# Side-chain swaps in a nanobody against a PqqD family peptide chaperone

The target is the HPr-rel-A system PqqD family peptide chaperone from Lamprocystis.

Target sequence: MKGTTPGGDRYLSPADTRVVATWGAESSVYCRRTGDTHLLSILPAELLAMLPPEPTDLETITTRMARSCAQPVTPEWTARIRSMLDELVRLELVDRLPE

Starting nanobody, numbered sequentially along its chain: QVQLQESGGGLVQAGGSLRLSCATSTHLSSIFAMAWFRQAPGKEREFVAVLESSGGSTDYANSVKNRFTISRDNAKNTVYLQMNSLKPEDTAVYYCAAVGPSGVTDGFYRINNWGQGTQVTVSS

Modelled complex:
């Protein structure tokens, strides 16, 4: 069992942590906290843009992304969204708040 | 660590053309993608163009589409930015960058190295 479980965590994307420029299907993202510049393909860029500054749980995020991308909510979709969120948190572009 | 050296910048009148070069210290095929960025005075560094090594896929910022072309010469380990129909708004220091995967998650990439930059000045 994974303790506080990812299903209970909430995520937020504070506006002051990054600078985003979008071009075609890709976005460049400068992280103010780390000084790094990242390039994101269309799906992680959409996820980052969709996250509001207020904390939002995984189920809500997964459902909104599925609707935006015309995809069903499946275990594979949920795992894909969780993987991208974990990466965004690792890059300090998104904050994870435990339950 | 890949070393990057830009050249080809200068002063040009509006409507003119320049070609920037970026020489790399290693084979271009070993670099996931090469990109150009630019930074105008008082502004943040912004994306201009990218060229992926596999497949040769390219993408451009909307502000430069149809005016700029990114290309490469693998034998010379050099990436180019052909800039046509230049505008005063294109005035900036232009940087080339080596791009690589950020980790195991698809769709995340990192700028591994920046060049030192070359100045482009477009007069009206």
């Amino acid at each position: 069992m994974k303790g506080t479980t990812p299903g209970g965590d909430r995520y937020l994307s504070p506006a002051d942590t990054r600078v985003v420029a979008t071009w075609g299907a890709e976005s460049s993202v400068y992280c103010r906290r780390t000084g790094d510049t990242h390039l994101l393909s269309i799906l992680p860029a959409e996820l980052l843009a969709m996250l509001p500054p207020e904390p939002t749980d995984l189920e809500t995020i997964t459902t909104r992304m599925a609707r935006s991308c015309a995809q069903p909510v499946t275990p594979e979709w949920t795992a894909r969204i969780r993987s991208m969120l974990d990466e965004l948190v690792r890059l300090e572009l998104v904050d994870r708040l435990p339950e | 660590q890949v070393q990057l050296q830009e050249s080809g910048g200068g002063l040009v009148q509006a409507g003119g053309s320049l070609r920037l070069s970026c020489a790399t210290s290693t084979h271009l095929s070993s670099i996931f993608a090469m990109a150009w960025f630019r930074q105008a005075p008082g502004k943040e560094r912004e994306f201009v163009a990218v060229l992926e090594s596999s497949g040769g896929s390219t993408d451009y910022a909307n502000s430069v589409k149809n005016r700029f072309t990114i290309s490469r010469d693998n034998a010379k380990n050099t990436v180019y930015l052909q800039m046509n129909s230049l505008k005063p708004e294109d005035t900036a220091v232009y940087y080339c960058a080596a791009v690589g995967p950020s980790g195991v998650t698809d769709g995340f990439y990192r700028i591994n190295n920046w060049g030192q930059g070359t100045q482009v000045t477009v007069s009206s």

All structures and binding outcomes described here are computed predictions, and none comes from an experiment.

1. The first mutant combines E52N in the binder's CDR2 with G103H in CDR3, and it is predicted to bind worse. In the starting design, E52 sits near the similarly charged target E26, while G103 grazes target E87 and R90. The mutant cannot be placed reliably on the target, so its contacts offer no explanation. The starting design remains the parent sequence.

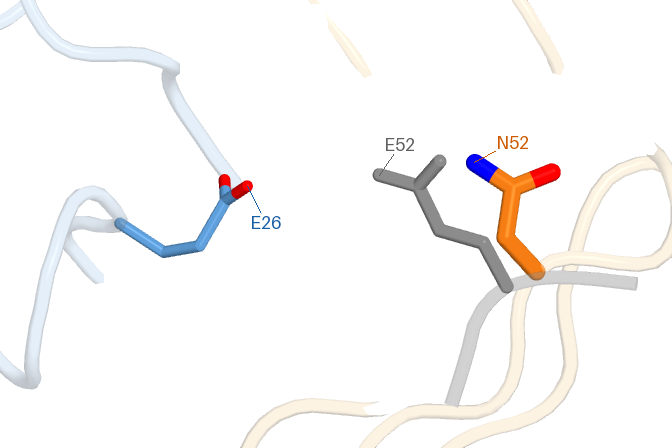
E52N beside target E26, with the old side chain in gray, the new one in orange and the target in blue. Each close-up shows one of several predicted models, with close polar atoms joined by dashes; the text goes by what most predictions agree on, which may be fewer bonds.

2. Swapping F32Y in CDR1 together with E52R gives a predicted gain. Arginine turns the like-charge pairing with target E26 into a salt bridge, whereas neither aromatic residue at binder position 32 keeps a consistent contact. The charge reversal is the likelier cause, although this pair does not isolate it. Both swaps enter the parent sequence.

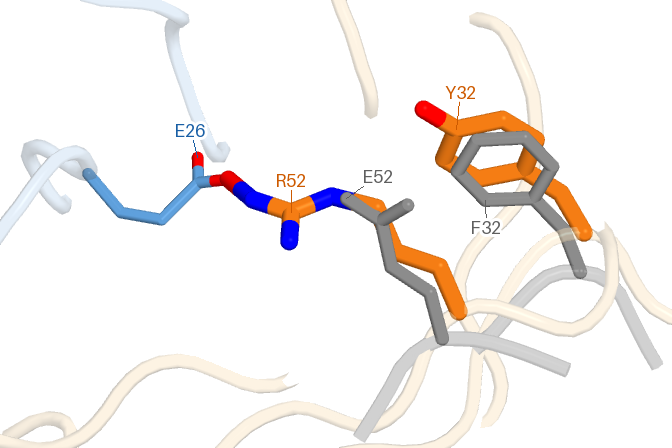
The E52R and F32Y swaps, shown with target E26.

3. With R110T in CDR3, the predicted effect is large and positive. The arginine only brushes target D36, T37 and H38, but threonine rests against H38 and hydrogen-bonds to it. A short polar side chain seems to suit this nearby strand better than a long, flexible one. Binder F108 loses its contact with target L91, evidently a tolerable change, and T110 is carried forward.

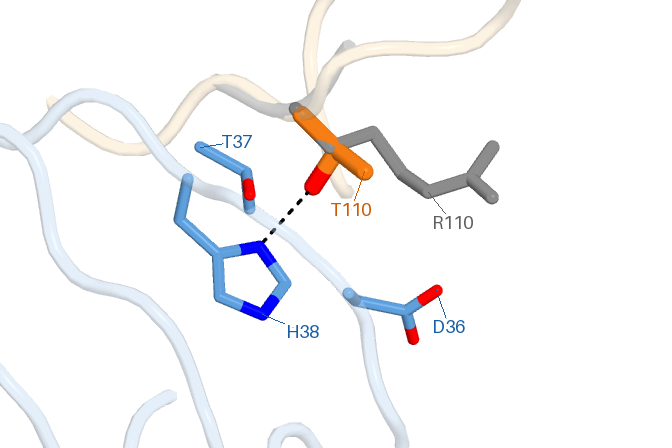
R110T with target D36, T37 and H38.

4. The I111V mutant comes out ahead in the prediction. Both residues lie against target T37 and share a backbone hydrogen bond with it, so the contacts do not explain the difference. Valine keeps the branched shape that suits a strand and, being one carbon smaller, may fit more easily. V111 joins the parent sequence.

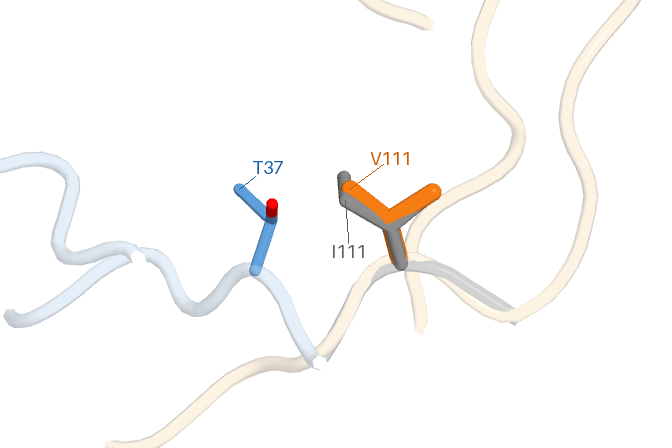
I111V next to target T37.

5. Pairing Y109F with the reversal V111I brings a large predicted loss. Binder positions 109 and 111 keep their packing and backbone hydrogen bonds with target L39 and T37, respectively, but the binder's framework residue W114 loses contact with T37. Restoring isoleucine undoes an earlier gain and probably contributes, though the share of each swap is unclear. Neither is kept.

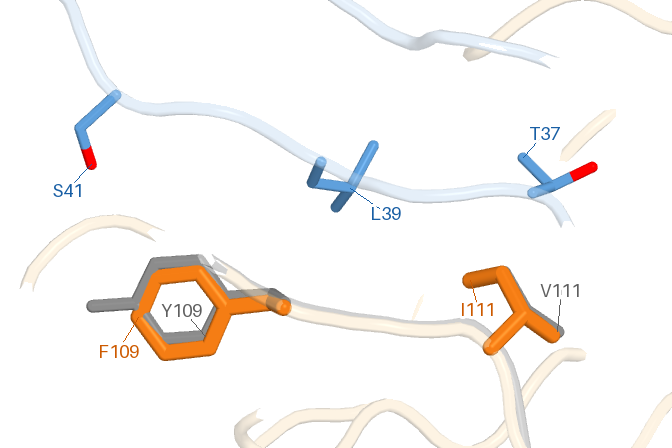
Y109F and V111I with target T37, L39 and S41.

6. A mutant carrying T110K and V111Y is far inferior by the score. Lysine trades the hold on target H38 for a salt bridge with D36. Tyrosine keeps the backbone bond to target T37, spreads over S28, H38 and L39, and hydrogen-bonds to S28. Contacts rearrange elsewhere too, with binder S102 losing its bond to target R90. The added bulk may disturb the wider fit despite the new contacts, and the parent sequence stands.

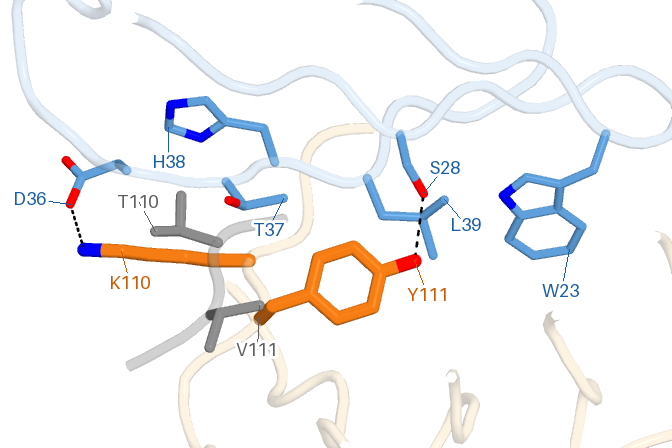
V111Y and T110K among target W23, S28 and D36 through L39.

7. S102M, in CDR3, is predicted to bind worse. Serine both touches target L91 and makes a backbone hydrogen bond to R90, while methionine keeps only the L91 contact. Binder F108 regains L91 and T110 adds a bond to the backbone of target T37, but these apparently do not make up for the missing link to R90. Serine stays.

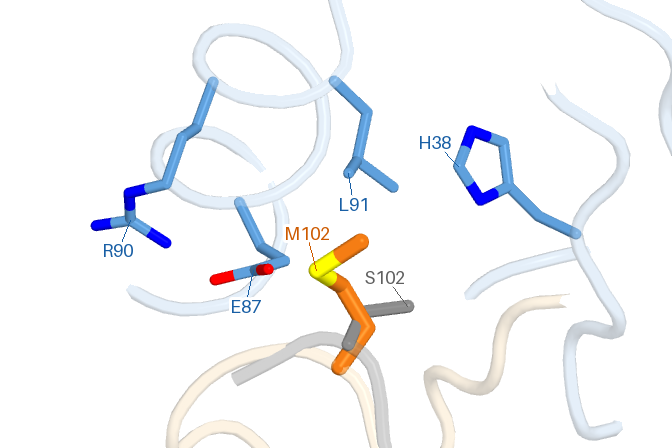
S102M with target H38, E87, R90 and L91.

8. The swaps D59E in CDR2 and F108L in CDR3 together have a negative predicted effect. F108 nestles among target L40, P44, M84, E87 and L88, and the smaller leucine no longer reaches M84. At binder position 59, glutamate escapes the like charge of target E26 but only skims W23, against which aspartate rests. Looser packing at either site could account for the result, and both swaps are dropped.

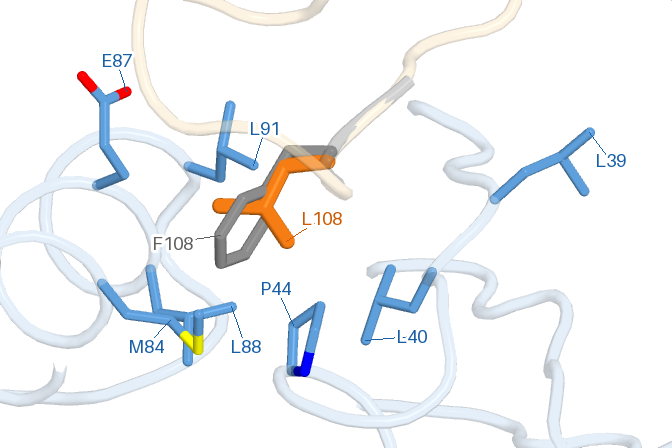
F108L amid target residues including L40, P44, M84, E87 and L88.

9. G103D comes out far behind in the prediction. Glycine lightly touches target E87 and R90, and aspartate retains only a glancing contact with R90, without a salt bridge. The contacts say little about so large a change. The loop may need glycine's flexibility or small size, which would also fit the earlier mutant containing G103H. The parent sequence keeps G103.

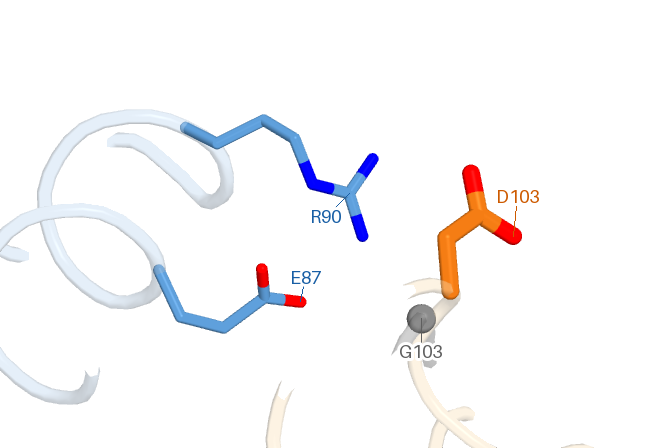
G103D near target E87 and R90.

10. For Y109P, the predicted loss is large. Tyrosine lies against target L39, and their backbones share a hydrogen bond. Proline has no amide hydrogen and restricts the backbone, so it plausibly disrupts this strand-like pairing. That remains an inference, since the mutant has no dependable modelled position on the target. The swap is discarded.

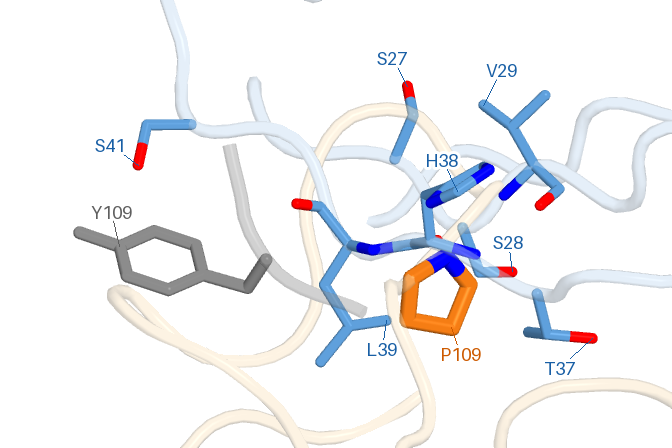
Y109P laid onto the parent sequence's pose, with target residues including S28, T37, H38 and L39.

11. The V111H mutant is predicted to bind much worse. Valine provides packing and a backbone bond at target T37, while the histidine mutant yields no trustworthy arrangement to compare. Taken with the isoleucine and tyrosine variants, the result suggests that this site prefers a compact nonpolar side chain. V111 is retained.

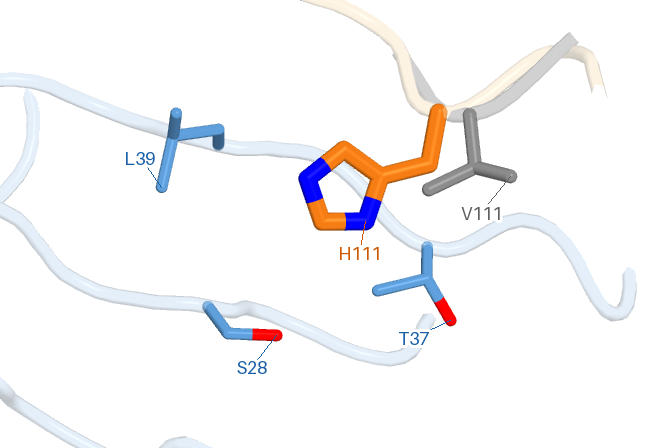
V111H with target S28, T37 and L39.

12. Combining V99M and S102F in CDR3 produces a predicted loss. Methionine touches target L39 just as valine does. Phenylalanine leans on target R90 and L91 but gives up the backbone bond to R90, and binder V104 and T105 gain hydrogen bonds to target E87. The lost R90 bond echoes S102M and may matter, although V99M could also contribute. The parent sequence is unchanged.

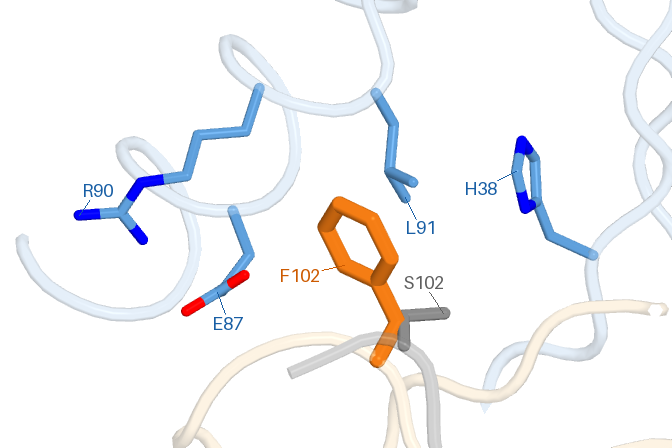
S102F with target H38, E87, R90 and L91.

13. When Y109F accompanies T110R, the predicted effect is strongly negative. Phenylalanine preserves the contacts with target L39. Arginine lies against target D36 and H38 but lacks threonine's hydrogen bond to H38. Because the opposite swap, R110T, gives a large predicted gain alone, position 110 is the likelier source of the loss. Neither swap goes forward.

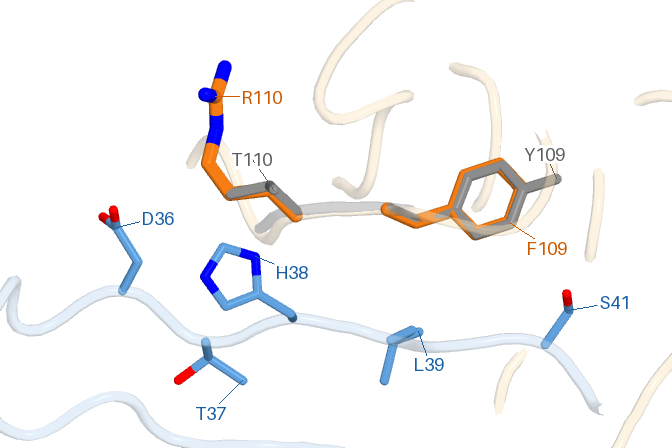
Y109F and T110R with target D36 through L39 and S41.

14. F108D leaves the mutant far behind the parent sequence in the prediction. Aspartate still touches target L40 and forms hydrogen bonds with S41, but abandons P44, M84, E87 and L88. The whole binder shifts, breaking its framework contacts from F37 to target T37, E44 to R32 and F47 to W23, while a few others form. A small charged group seems a poor substitute for a ring in this largely hydrophobic patch, and F108 stays.

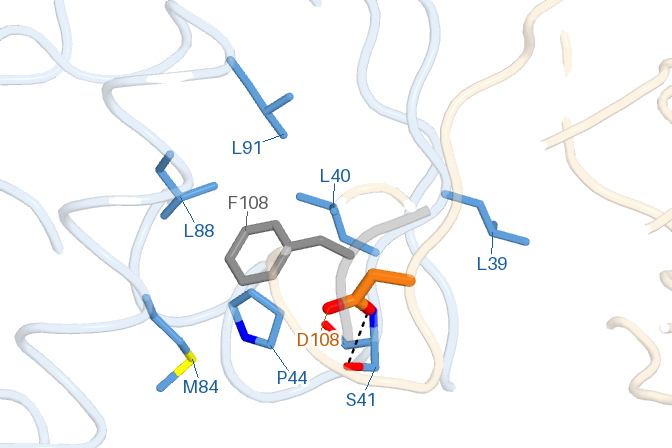
F108D among target residues including L40, S41, P44, M84 and L88.

15. The single swap R52L is inferior by the score. Arginine's salt bridge with target E26 disappears, and leucine finds no lasting contact in its place. Since leucine is uncharged, the comparison suggests that a positive charge here does more than relieve the original glutamate's repulsion. R52 remains in the parent sequence.

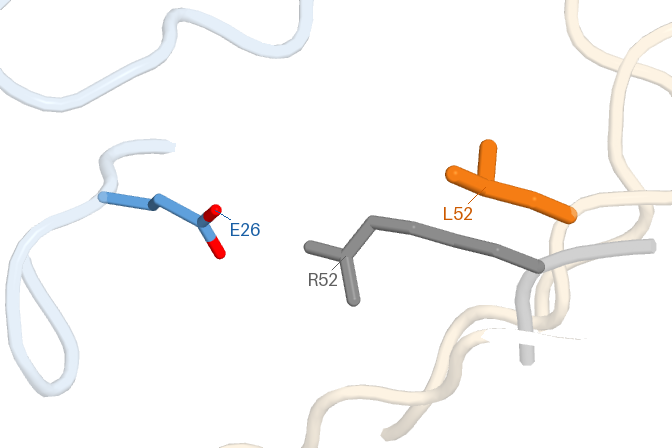
R52L beside target E26.

16. S102G has a negative predicted effect. Glycine preserves the backbone bond to target R90 but has no side chain to meet L91. Farther away, binder E44 loses its salt bridge with target R32, and F47 picks up target L39. Of the residues tried at position 102, only serine supplies both the R90 bond and the L91 contact, which may explain its advantage. It is kept.

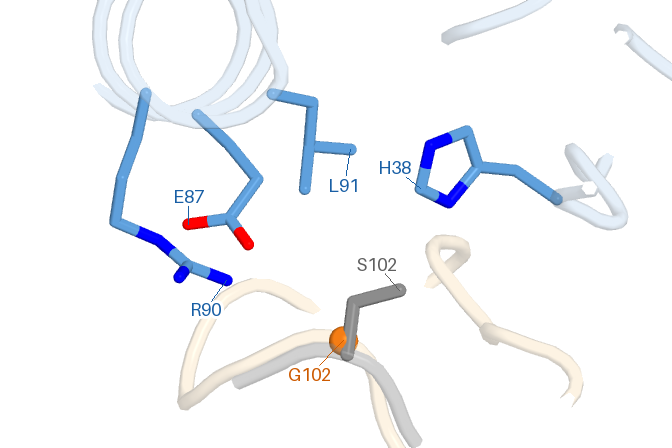
S102G with target H38, E87, R90 and L91.

17. On its own, Y109F comes out about level in the prediction. Either ring rests on target L39 with the backbone bond intact, so the tyrosine hydroxyl appears dispensable. This points to V111I and T110R, alone or in combination with Y109F, as the sources of the earlier paired losses. With no predicted gain, the parent sequence keeps tyrosine.

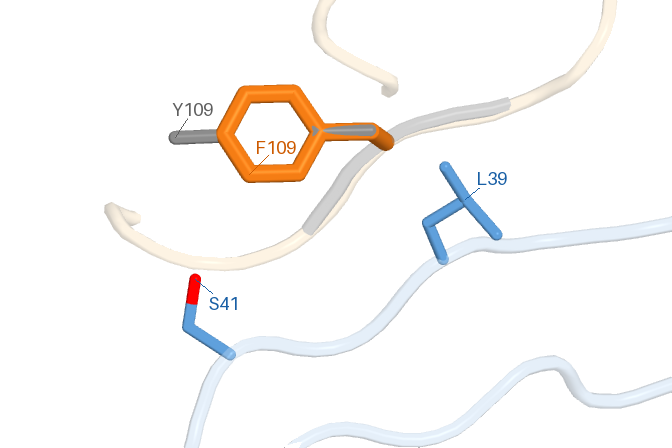
Y109F next to target L39 and S41.

18. The Y109W mutant is predicted to bind worse. Tryptophan maintains both interactions with target L39 and also reaches S41, so no missing contact accounts for the result. Perhaps a single ring fits this spot more comfortably than a fused pair. Y109 stays.

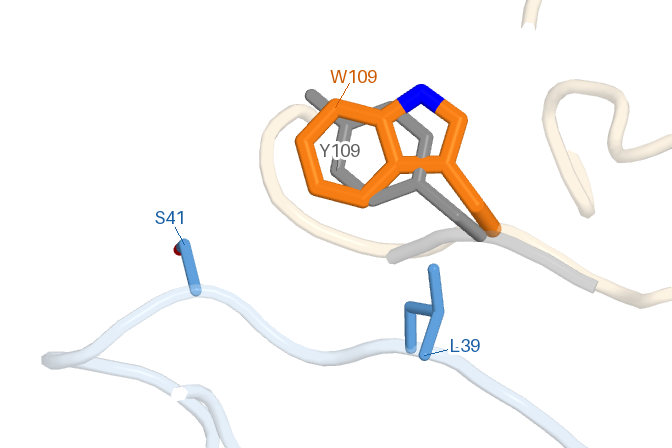
Y109W next to target L39 and S41.

19. G107Q, in CDR3, results in a large predicted loss. Glutamine keeps glycine's backbone bond with target S41 and adds contact with P44, but the neighboring loop contacts change. Binder T105 comes away from target M84 and E87, G103 and V104 engage E87, and S102 bonds to target R90 through its side chain instead of its backbone. Making room for a side chain probably pushes the loop into a less favorable shape. The swap is not adopted.

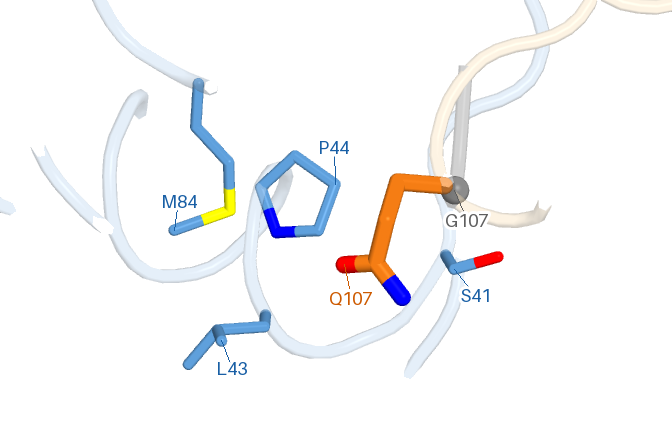
G107Q with target S41, L43, P44 and M84.

The best design overall is the fourth mutant, which carries F32Y, E52R, R110T and I111V. It is predicted to bind far better than the starting nanobody, and its interface is modelled with confidence.

Final sequence: QVQLQESGGGLVQAGGSLRLSCATSTHLSSIYAMAWFRQAPGKEREFVAVLRSSGGSTDYANSVKNRFTISRDNAKNTVYLQMNSLKPEDTAVYYCAAVGPSGVTDGFYTVNNWGQGTQVTVSS

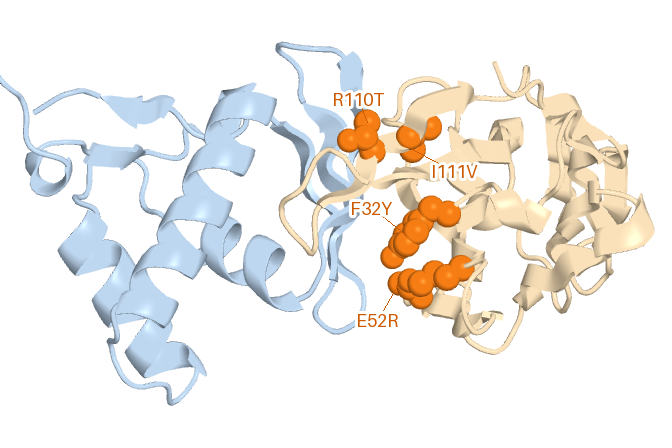
The whole final complex, with the target in pale blue, the binder in pale orange and the side chains that differ from the start as orange spheres.

For this target, the predictions favor a CDR3 whose backbone pairs with target S41, L39 and T37 through binder positions 107, 109 and 111. Along that stretch, they prefer glycine at 107, phenylalanine at 108 for the hydrophobic patch around target L40, M84 and L88, and tyrosine or phenylalanine at 109. Position 110 does best with a short hydrogen-bonding threonine against target H38, and 111 with a compact valine.

Elsewhere in the binder, they favor serine at 102 to engage target R90 and L91, glycine at 103, and a positive arginine at 52 opposite target E26. Framework residues F37, E44, F47 and W114 also contact the target in the model, though their preferences are untested, and Y32 has no demonstrated benefit of its own.

The predictions argue against aspartate at binder position 103 or 108, proline or tryptophan at 109, long basic side chains at 110, and extra bulk at 102, 107 or 111. Several larger side chains add contacts in mutants that still fall behind, so a close fit that preserves the loop's shape appears to matter more than touching more of the target.